Client: The target is an apple (Malus domestica) pectinesterase inhibitor domain-containing protein: MPRAIIRFQHTPPPPLQSDVRTARALNSCVELFQYAVDCFHNALAFMDQLGTPGTPSFHDQIWKTNVQLTAAGTNAQTCQESFDIVKDGPLKTEVSNRVDDLSKLAGNALSLLVKIG

The starting antibody Fv is: VH: QVQLPESGPRLVKPSETLSLTCSVSGESIITYDSQWTWIRQHPGKGLEWIGNIHVVARPEYSPSLKTRLTISIDTSKNQFYLRLNSATAADTAVYYCARLRVRVGGRGEPYYWIDVWGQGTTVTVSS VL: DIVMTQSPLSLPVTPGEPASISCRSSQSLVNSDGLNLLDWYLQKPGQSPQLLIYLASKRFSGVPDRFSGSGSGTYFTLKISRVEAEDVGVYYCMQTRQLPYTFGQGTKVEIK

Consultant: The structures and outcomes here are computed, so a score, not an experiment, settles each comparison.

Client: Numbering each chain sequentially, what does heavy-chain Thr31Ser/Tyr32Phe do in CDR-H1?

Consultant: It ranks level with the starting design, which remains the reference. Position 31 only grazes target Leu110 either way. Phe32 keeps the backbone hydrogen bond to target Thr70, loses the one to Asn66, and still lies against Gly73 and Ala106. The hydroxyl seems dispensable here.

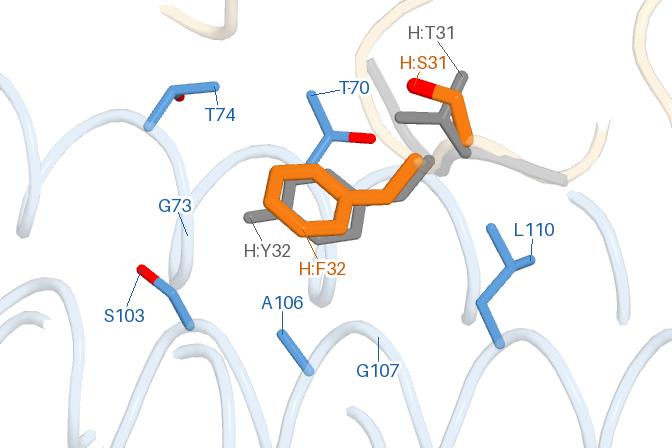
Heavy-chain Thr31Ser/Tyr32Phe near target Thr70, Gly73 and Leu110, with old side chains gray, new ones orange and target residues blue. Only one of the repeated predictions is pictured each time, with dashes for its possible hydrogen bonds; the text counts only contacts that most of the models share.

Client: What about heavy-chain Ile30Arg/Arg103Leu, in CDR-H1 and CDR-H3?

Consultant: That is predicted to diminish binding greatly. Ile30 rests on target Leu110 and Arg103 on target Thr74, but the variant has no reliable placement. A charge beside leucine could be costly, though either replacement may be responsible.

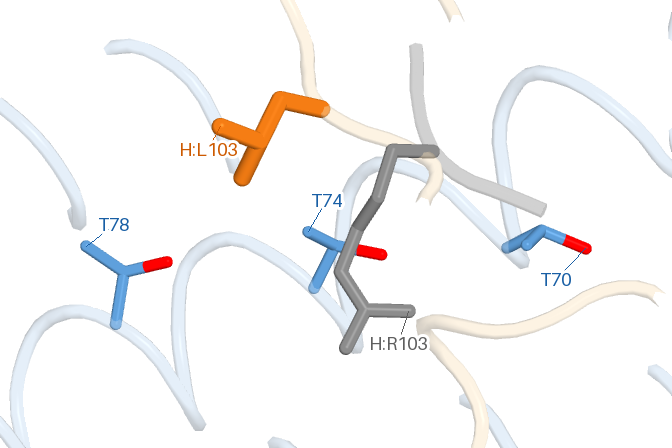
Heavy-chain Arg103Leu with target Thr70, Thr74 and Thr78.

Client: And heavy-chain Val102Thr/Val104Tyr, both in CDR-H3?

Consultant: This design ranks higher and becomes the reference. Thr102 meets target Thr70 as valine does. Tyr104 retains the contacts with target Val67, Thr70 and Ala71 and adds a backbone hydrogen bond to Thr74. Heavy-chain Tyr32 also gains a hydrogen bond to target Ser103, while losing its bond to Asn66. A broad ring may cover these small helical side chains better, but the two replacements share the credit.

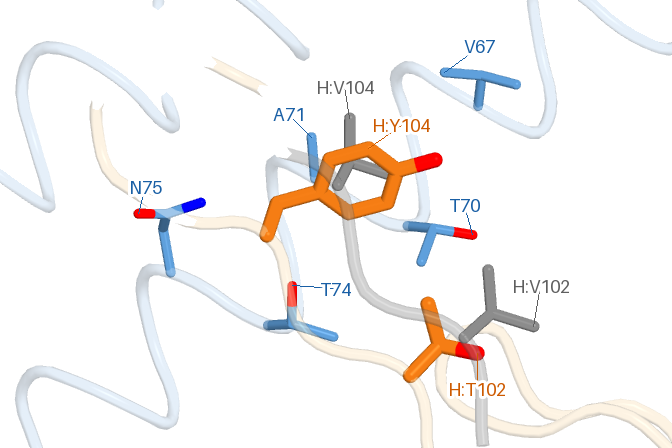
Heavy-chain Val102Thr/Val104Tyr with target Val67, Thr70, Ala71 and Thr74.

Client: How does heavy-chain Val55Pro/Gly108Phe, in CDR-H2 and CDR-H3, compare?

Consultant: It is predicted to boost binding, and both replacements carry forward. Val55 sits against target Leu110 and Val114, whereas Pro55 just brushes Val114. Gly108 hardly reaches target Tyr35, but Phe108 settles against Cys39, Gln68 and Ala71. The extra surface buried by the ring may outweigh the lost contacts, or proline may help by stiffening its loop.

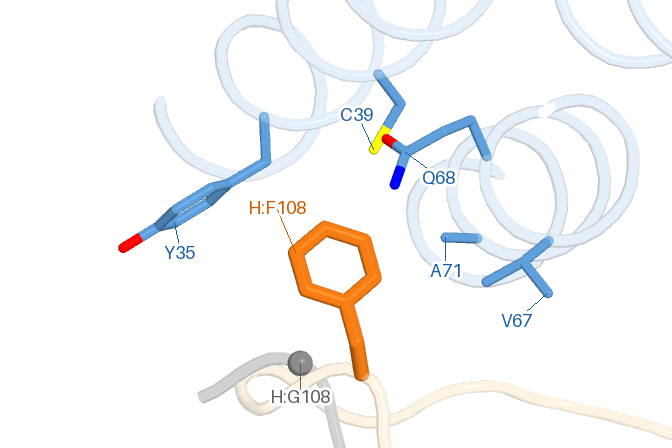
Heavy-chain Gly108Phe with target Tyr35, Cys39, Gln68 and Ala71.

Client: What happens with heavy-chain Ile30Asn/Tyr104Ser?

Consultant: It ranks far lower. Ile30 now touches target Leu110 and Val114, while Asn30 reaches only Leu110. Ser104 hydrogen-bonds to target Thr74 and, through backbone, Thr78, but gives up tyrosine's cover of Val67, Thr70 and Ala71. Polar bonds apparently fail to repay the nonpolar contact lost across the two sites.

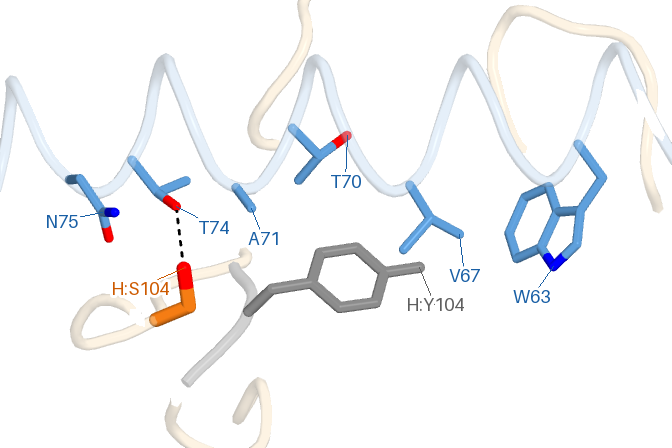
Heavy-chain Tyr104Ser with target Val67, Thr70, Ala71 and Thr74.

Client: What does heavy-chain Ile30Val/Tyr32His give?

Consultant: A design much inferior by the score. Val30 keeps both of isoleucine's partners, and His32 still meets target Gly73, Ser103 and Ala106, though without the hydrogen bond to Ser103. Phenylalanine is tolerated without a hydroxyl, so that bond is an unlikely full explanation. Smaller side chains may fit less snugly, but the contacts don't explain so large a drop.

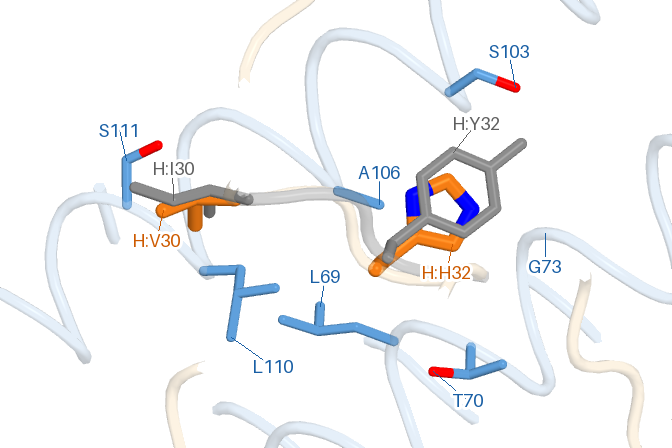
Heavy-chain Ile30Val/Tyr32His with target Gly73, Ser103, Ala106 and Leu110.

Client: And heavy-chain Asp33Ala/Arg103Lys, in CDR-H1 and CDR-H3?

Consultant: The pair ranks lower. Asp33 skims target Thr70, and Ala33 has no lasting contact. Lys103 stays on target Thr74 and adds a salt bridge to Glu81, which looks favorable. Aspartate might support the loop's shape, but the interface offers no clear cause.

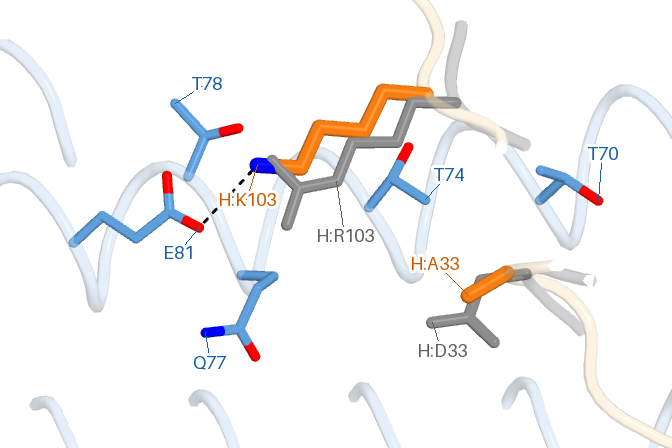
Heavy-chain Asp33Ala/Arg103Lys with target Thr70, Thr74 and Glu81.

Client: Where does heavy-chain Ile30Leu/Phe108Asn land?

Consultant: Far lower than the reference. Leu30 keeps target Leu110 and Val114 and adds Ser111. Asn108 abandons target Cys39, Gln68 and Ala71, leaving a faint touch on Tyr35, and heavy-chain Tyr104 loses its backbone bond to target Thr74. Removing the ring plausibly loosens CDR-H3, although leucine's different branching could also matter.

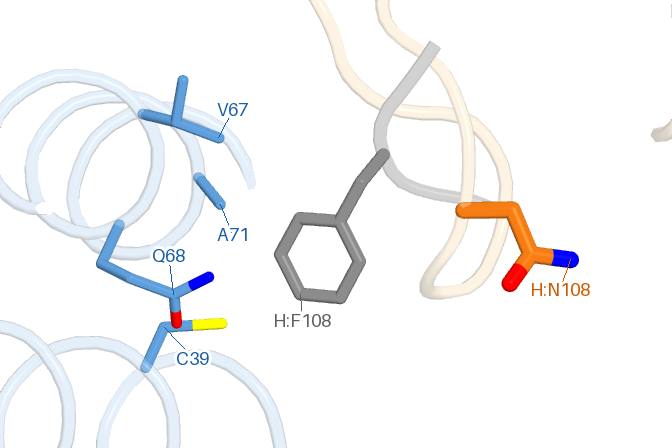
Heavy-chain Phe108Asn with target Cys39, Gln68 and Ala71.

Client: How about heavy-chain His54Tyr/Gly105Ala, in CDR-H2 and CDR-H3?

Consultant: It is superior by the score and takes over as the reference. His54 contacts target Trp63 and hydrogen-bonds to Asn66; Tyr54 keeps only Trp63. Ala105 lightly touches target Asn75 and Thr78, where glycine has no stable partner. Heavy-chain Tyr32 gains target Thr70, Thr74 and Gly107, while heavy-chain Phe108 leaves target Cys39 and Gln68. A larger ring may suit tryptophan, and alanine may steady its loop.

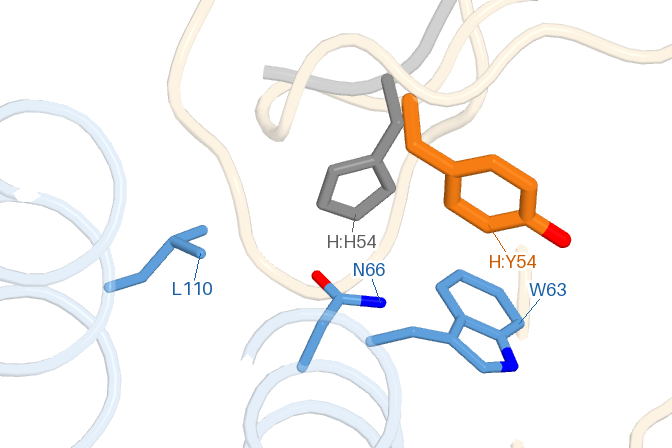
Heavy-chain His54Tyr with target Trp63, Asn66 and Leu110.

Client: What follows from heavy-chain Tyr32Phe/Tyr54His?

Consultant: Predicted binding diminishes. Phe32 loses the hydrogen bond to target Ser103 and its packing against Thr70 and Gly107, while gaining Gln77. His54 meets target Trp63 without recovering the Asn66 bond. Since Phe32 appears harmless earlier, this hints that tyrosine is preferable at 54.

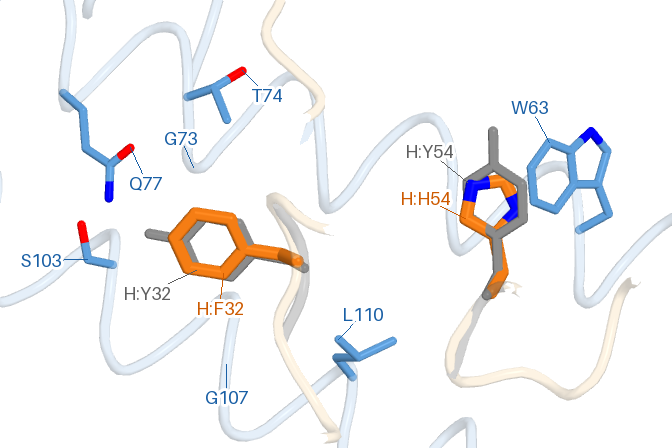
Heavy-chain Tyr32Phe/Tyr54His with target Trp63, Gly73, Gln77 and Ser103.

Client: And heavy-chain Tyr32Glu/Arg103Glu?

Consultant: By the score it is far inferior, and its position on the target is uncertain. In the reference, Tyr32 covers target Gly73, Ala106 and Gly107, and Arg103 forms a salt bridge with target Glu81. Glutamates would plausibly bury a charge at the first site and repel Glu81 at the second.

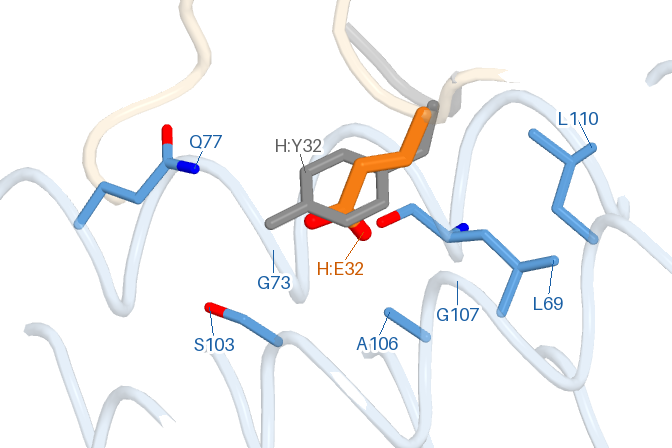
Heavy-chain Tyr32Glu laid onto the reference's pose, with target Gly73, Ser103, Ala106 and Gly107.

Client: What does heavy-chain Tyr32Phe/Arg103Lys do?

Consultant: The ranking hardly moves, so the reference stands. Phe32 keeps all of tyrosine's packing and adds target Gln77, losing the Ser103 hydrogen bond. Lys103 holds target Thr74 without the Glu81 salt bridge. Neither polar link seems essential. This tolerance also casts suspicion on heavy-chain Asp33Ala and Tyr54His in the earlier pairs.

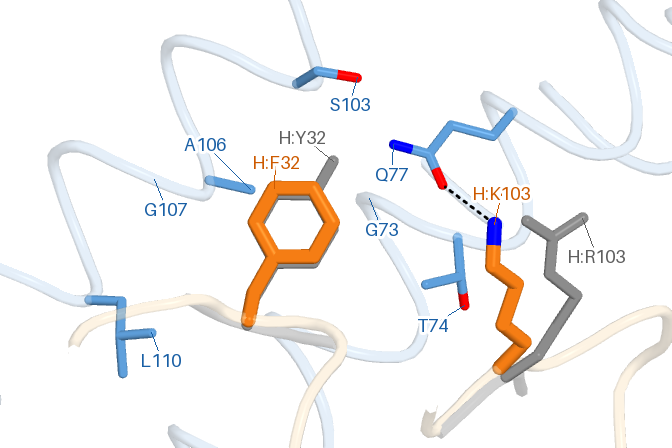
Heavy-chain Tyr32Phe/Arg103Lys with target Gly73, Thr74, Gln77 and Ser103.

Client: How does heavy-chain Arg58His/Thr102Ile, in CDR-H2 and CDR-H3, fare?

Consultant: Predicted binding is essentially unchanged, and neither replacement is kept. His58 leans on target Trp63 as arginine does, and Ile102 takes over threonine's contact with target Thr70. These contacts apparently need neither arginine's charge nor threonine's hydroxyl.

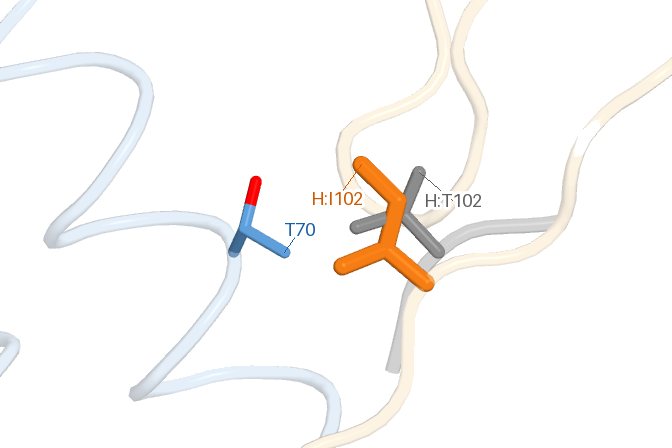
Heavy-chain Thr102Ile with target Thr70.

Client: What about heavy-chain Tyr32Lys/Tyr54Trp?

Consultant: It ranks much lower. Trp54 still contacts target Trp63. Lys32 keeps the backbone bond to target Thr70, but its packing shrinks to Gly73 and Ser103, and the Ser103 hydrogen bond goes. A flexible, charged chain probably covers this glycine-rich surface poorly, though tryptophan's bulk may contribute.

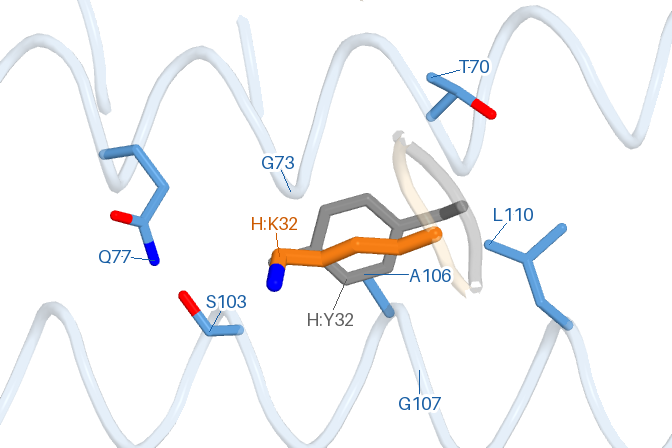
Heavy-chain Tyr32Lys with target Thr70, Gly73, Ser103 and Gly107.

Client: And heavy-chain Tyr32Glu/Thr102Trp?

Consultant: Binding is predicted to diminish sharply, with no dependable arrangement of the complex. Both original residues touch target Thr70. Glutamate again replaces a well-packed ring, and tryptophan may crowd a spot that accepts valine, threonine and isoleucine.

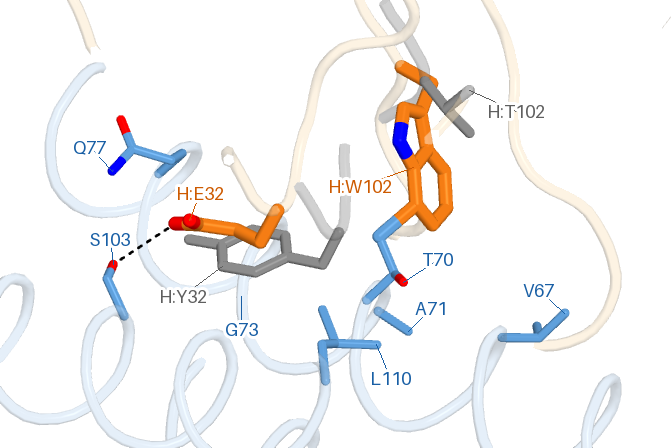
Heavy-chain Tyr32Glu/Thr102Trp with target Thr70, Gly73 and Ser103.

Client: What comes of heavy-chain Val56Trp/Tyr104Met, in CDR-H2 and CDR-H3?

Consultant: This design is far inferior by the score. Val56 nestles among target Ile62, Asn66 and Leu113; Trp56 lies against Trp63, Asn66 and Leu110 instead, suggesting it is too big for that niche. Met104 keeps target Ala71 but loses Thr70, and trades backbone bonds to Thr74 and Asn75 for one to Thr78. Either shift could be costly.

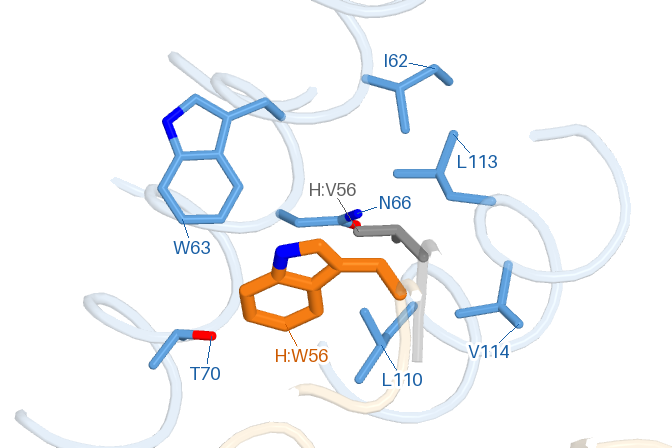
Heavy-chain Val56Trp with target Ile62, Trp63, Asn66 and Leu113.

Client: And heavy-chain Tyr54Leu/Val56Ala?

Consultant: It ranks lower. Leu54 contacts target Asn66 in place of Trp63. Ala56 retains target Asn66 and Leu113 and gains a backbone bond to Asn66, but no longer reaches Ile62. The lost aromatic contact and an underfilled niche are both plausible causes.

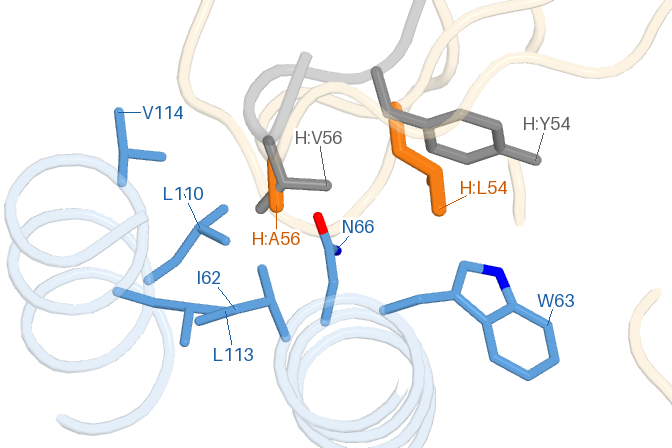
Heavy-chain Tyr54Leu/Val56Ala with target Ile62, Trp63, Asn66 and Leu113.

Client: Which design is best overall?

Consultant: The one carrying heavy-chain His54Tyr/Val55Pro/Val102Thr/Val104Tyr/Gly105Ala/Gly108Phe. It ranks far higher than the start, with a confidently predicted interface.

Its sequence is: VH: QVQLPESGPRLVKPSETLSLTCSVSGESIITYDSQWTWIRQHPGKGLEWIGNIYPVARPEYSPSLKTRLTISIDTSKNQFYLRLNSATAADTAVYYCARLRTRYAGRFEPYYWIDVWGQGTTVTVSS VL: DIVMTQSPLSLPVTPGEPASISCRSSQSLVNSDGLNLLDWYLQKPGQSPQLLIYLASKRFSGVPDRFSGSGSGTYFTLKISRVEAEDVGVYYCMQTRQLPYTFGQGTKVEIK

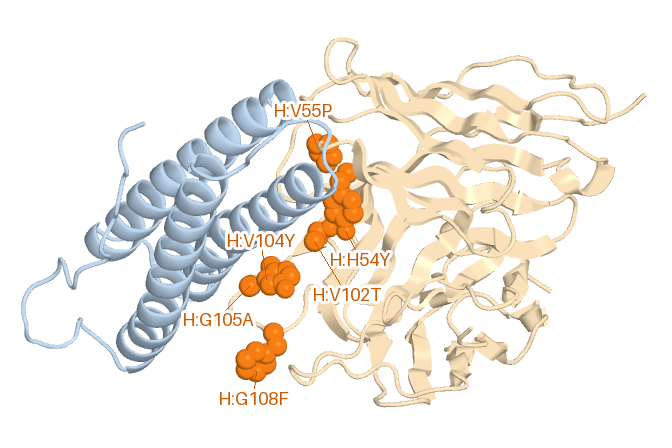
The whole final complex, target pale blue and binder pale orange, with side chains that differ from the start as orange spheres.

Client: What does this target want from a binder?

Consultant: The predictions favor close cover of its helical face by the heavy-chain loops, with no notable light-chain contact. Because replacements come in pairs, individual preferences are inferences.

They favor tyrosine or phenylalanine at heavy-chain 32, over target Gly73, Ala106 and Gly107, and tyrosine at heavy-chain 104, over target Thr70 and Ala71, with backbone bonds to Thr74 and Asn75. Heavy-chain Tyr54 suits target Trp63. Branched nonpolar side chains suit the hydrophobic patches: heavy-chain Ile30 on target Leu110 and Val114, and heavy-chain Val56 beside target Ile62 and Leu113.

Elsewhere on the heavy chain, they favor a modest side chain at 102, arginine or lysine at 103, and retaining Asp33, Pro55, Ala105 and Phe108, although Phe108 is not a prominent contact in the final complex. They weigh against histidine or a charge at 32, glutamate at 103, replacing Ile30, resizing Val56, tryptophan at 102, and trading the rings at 104 and 108 for small polar residues.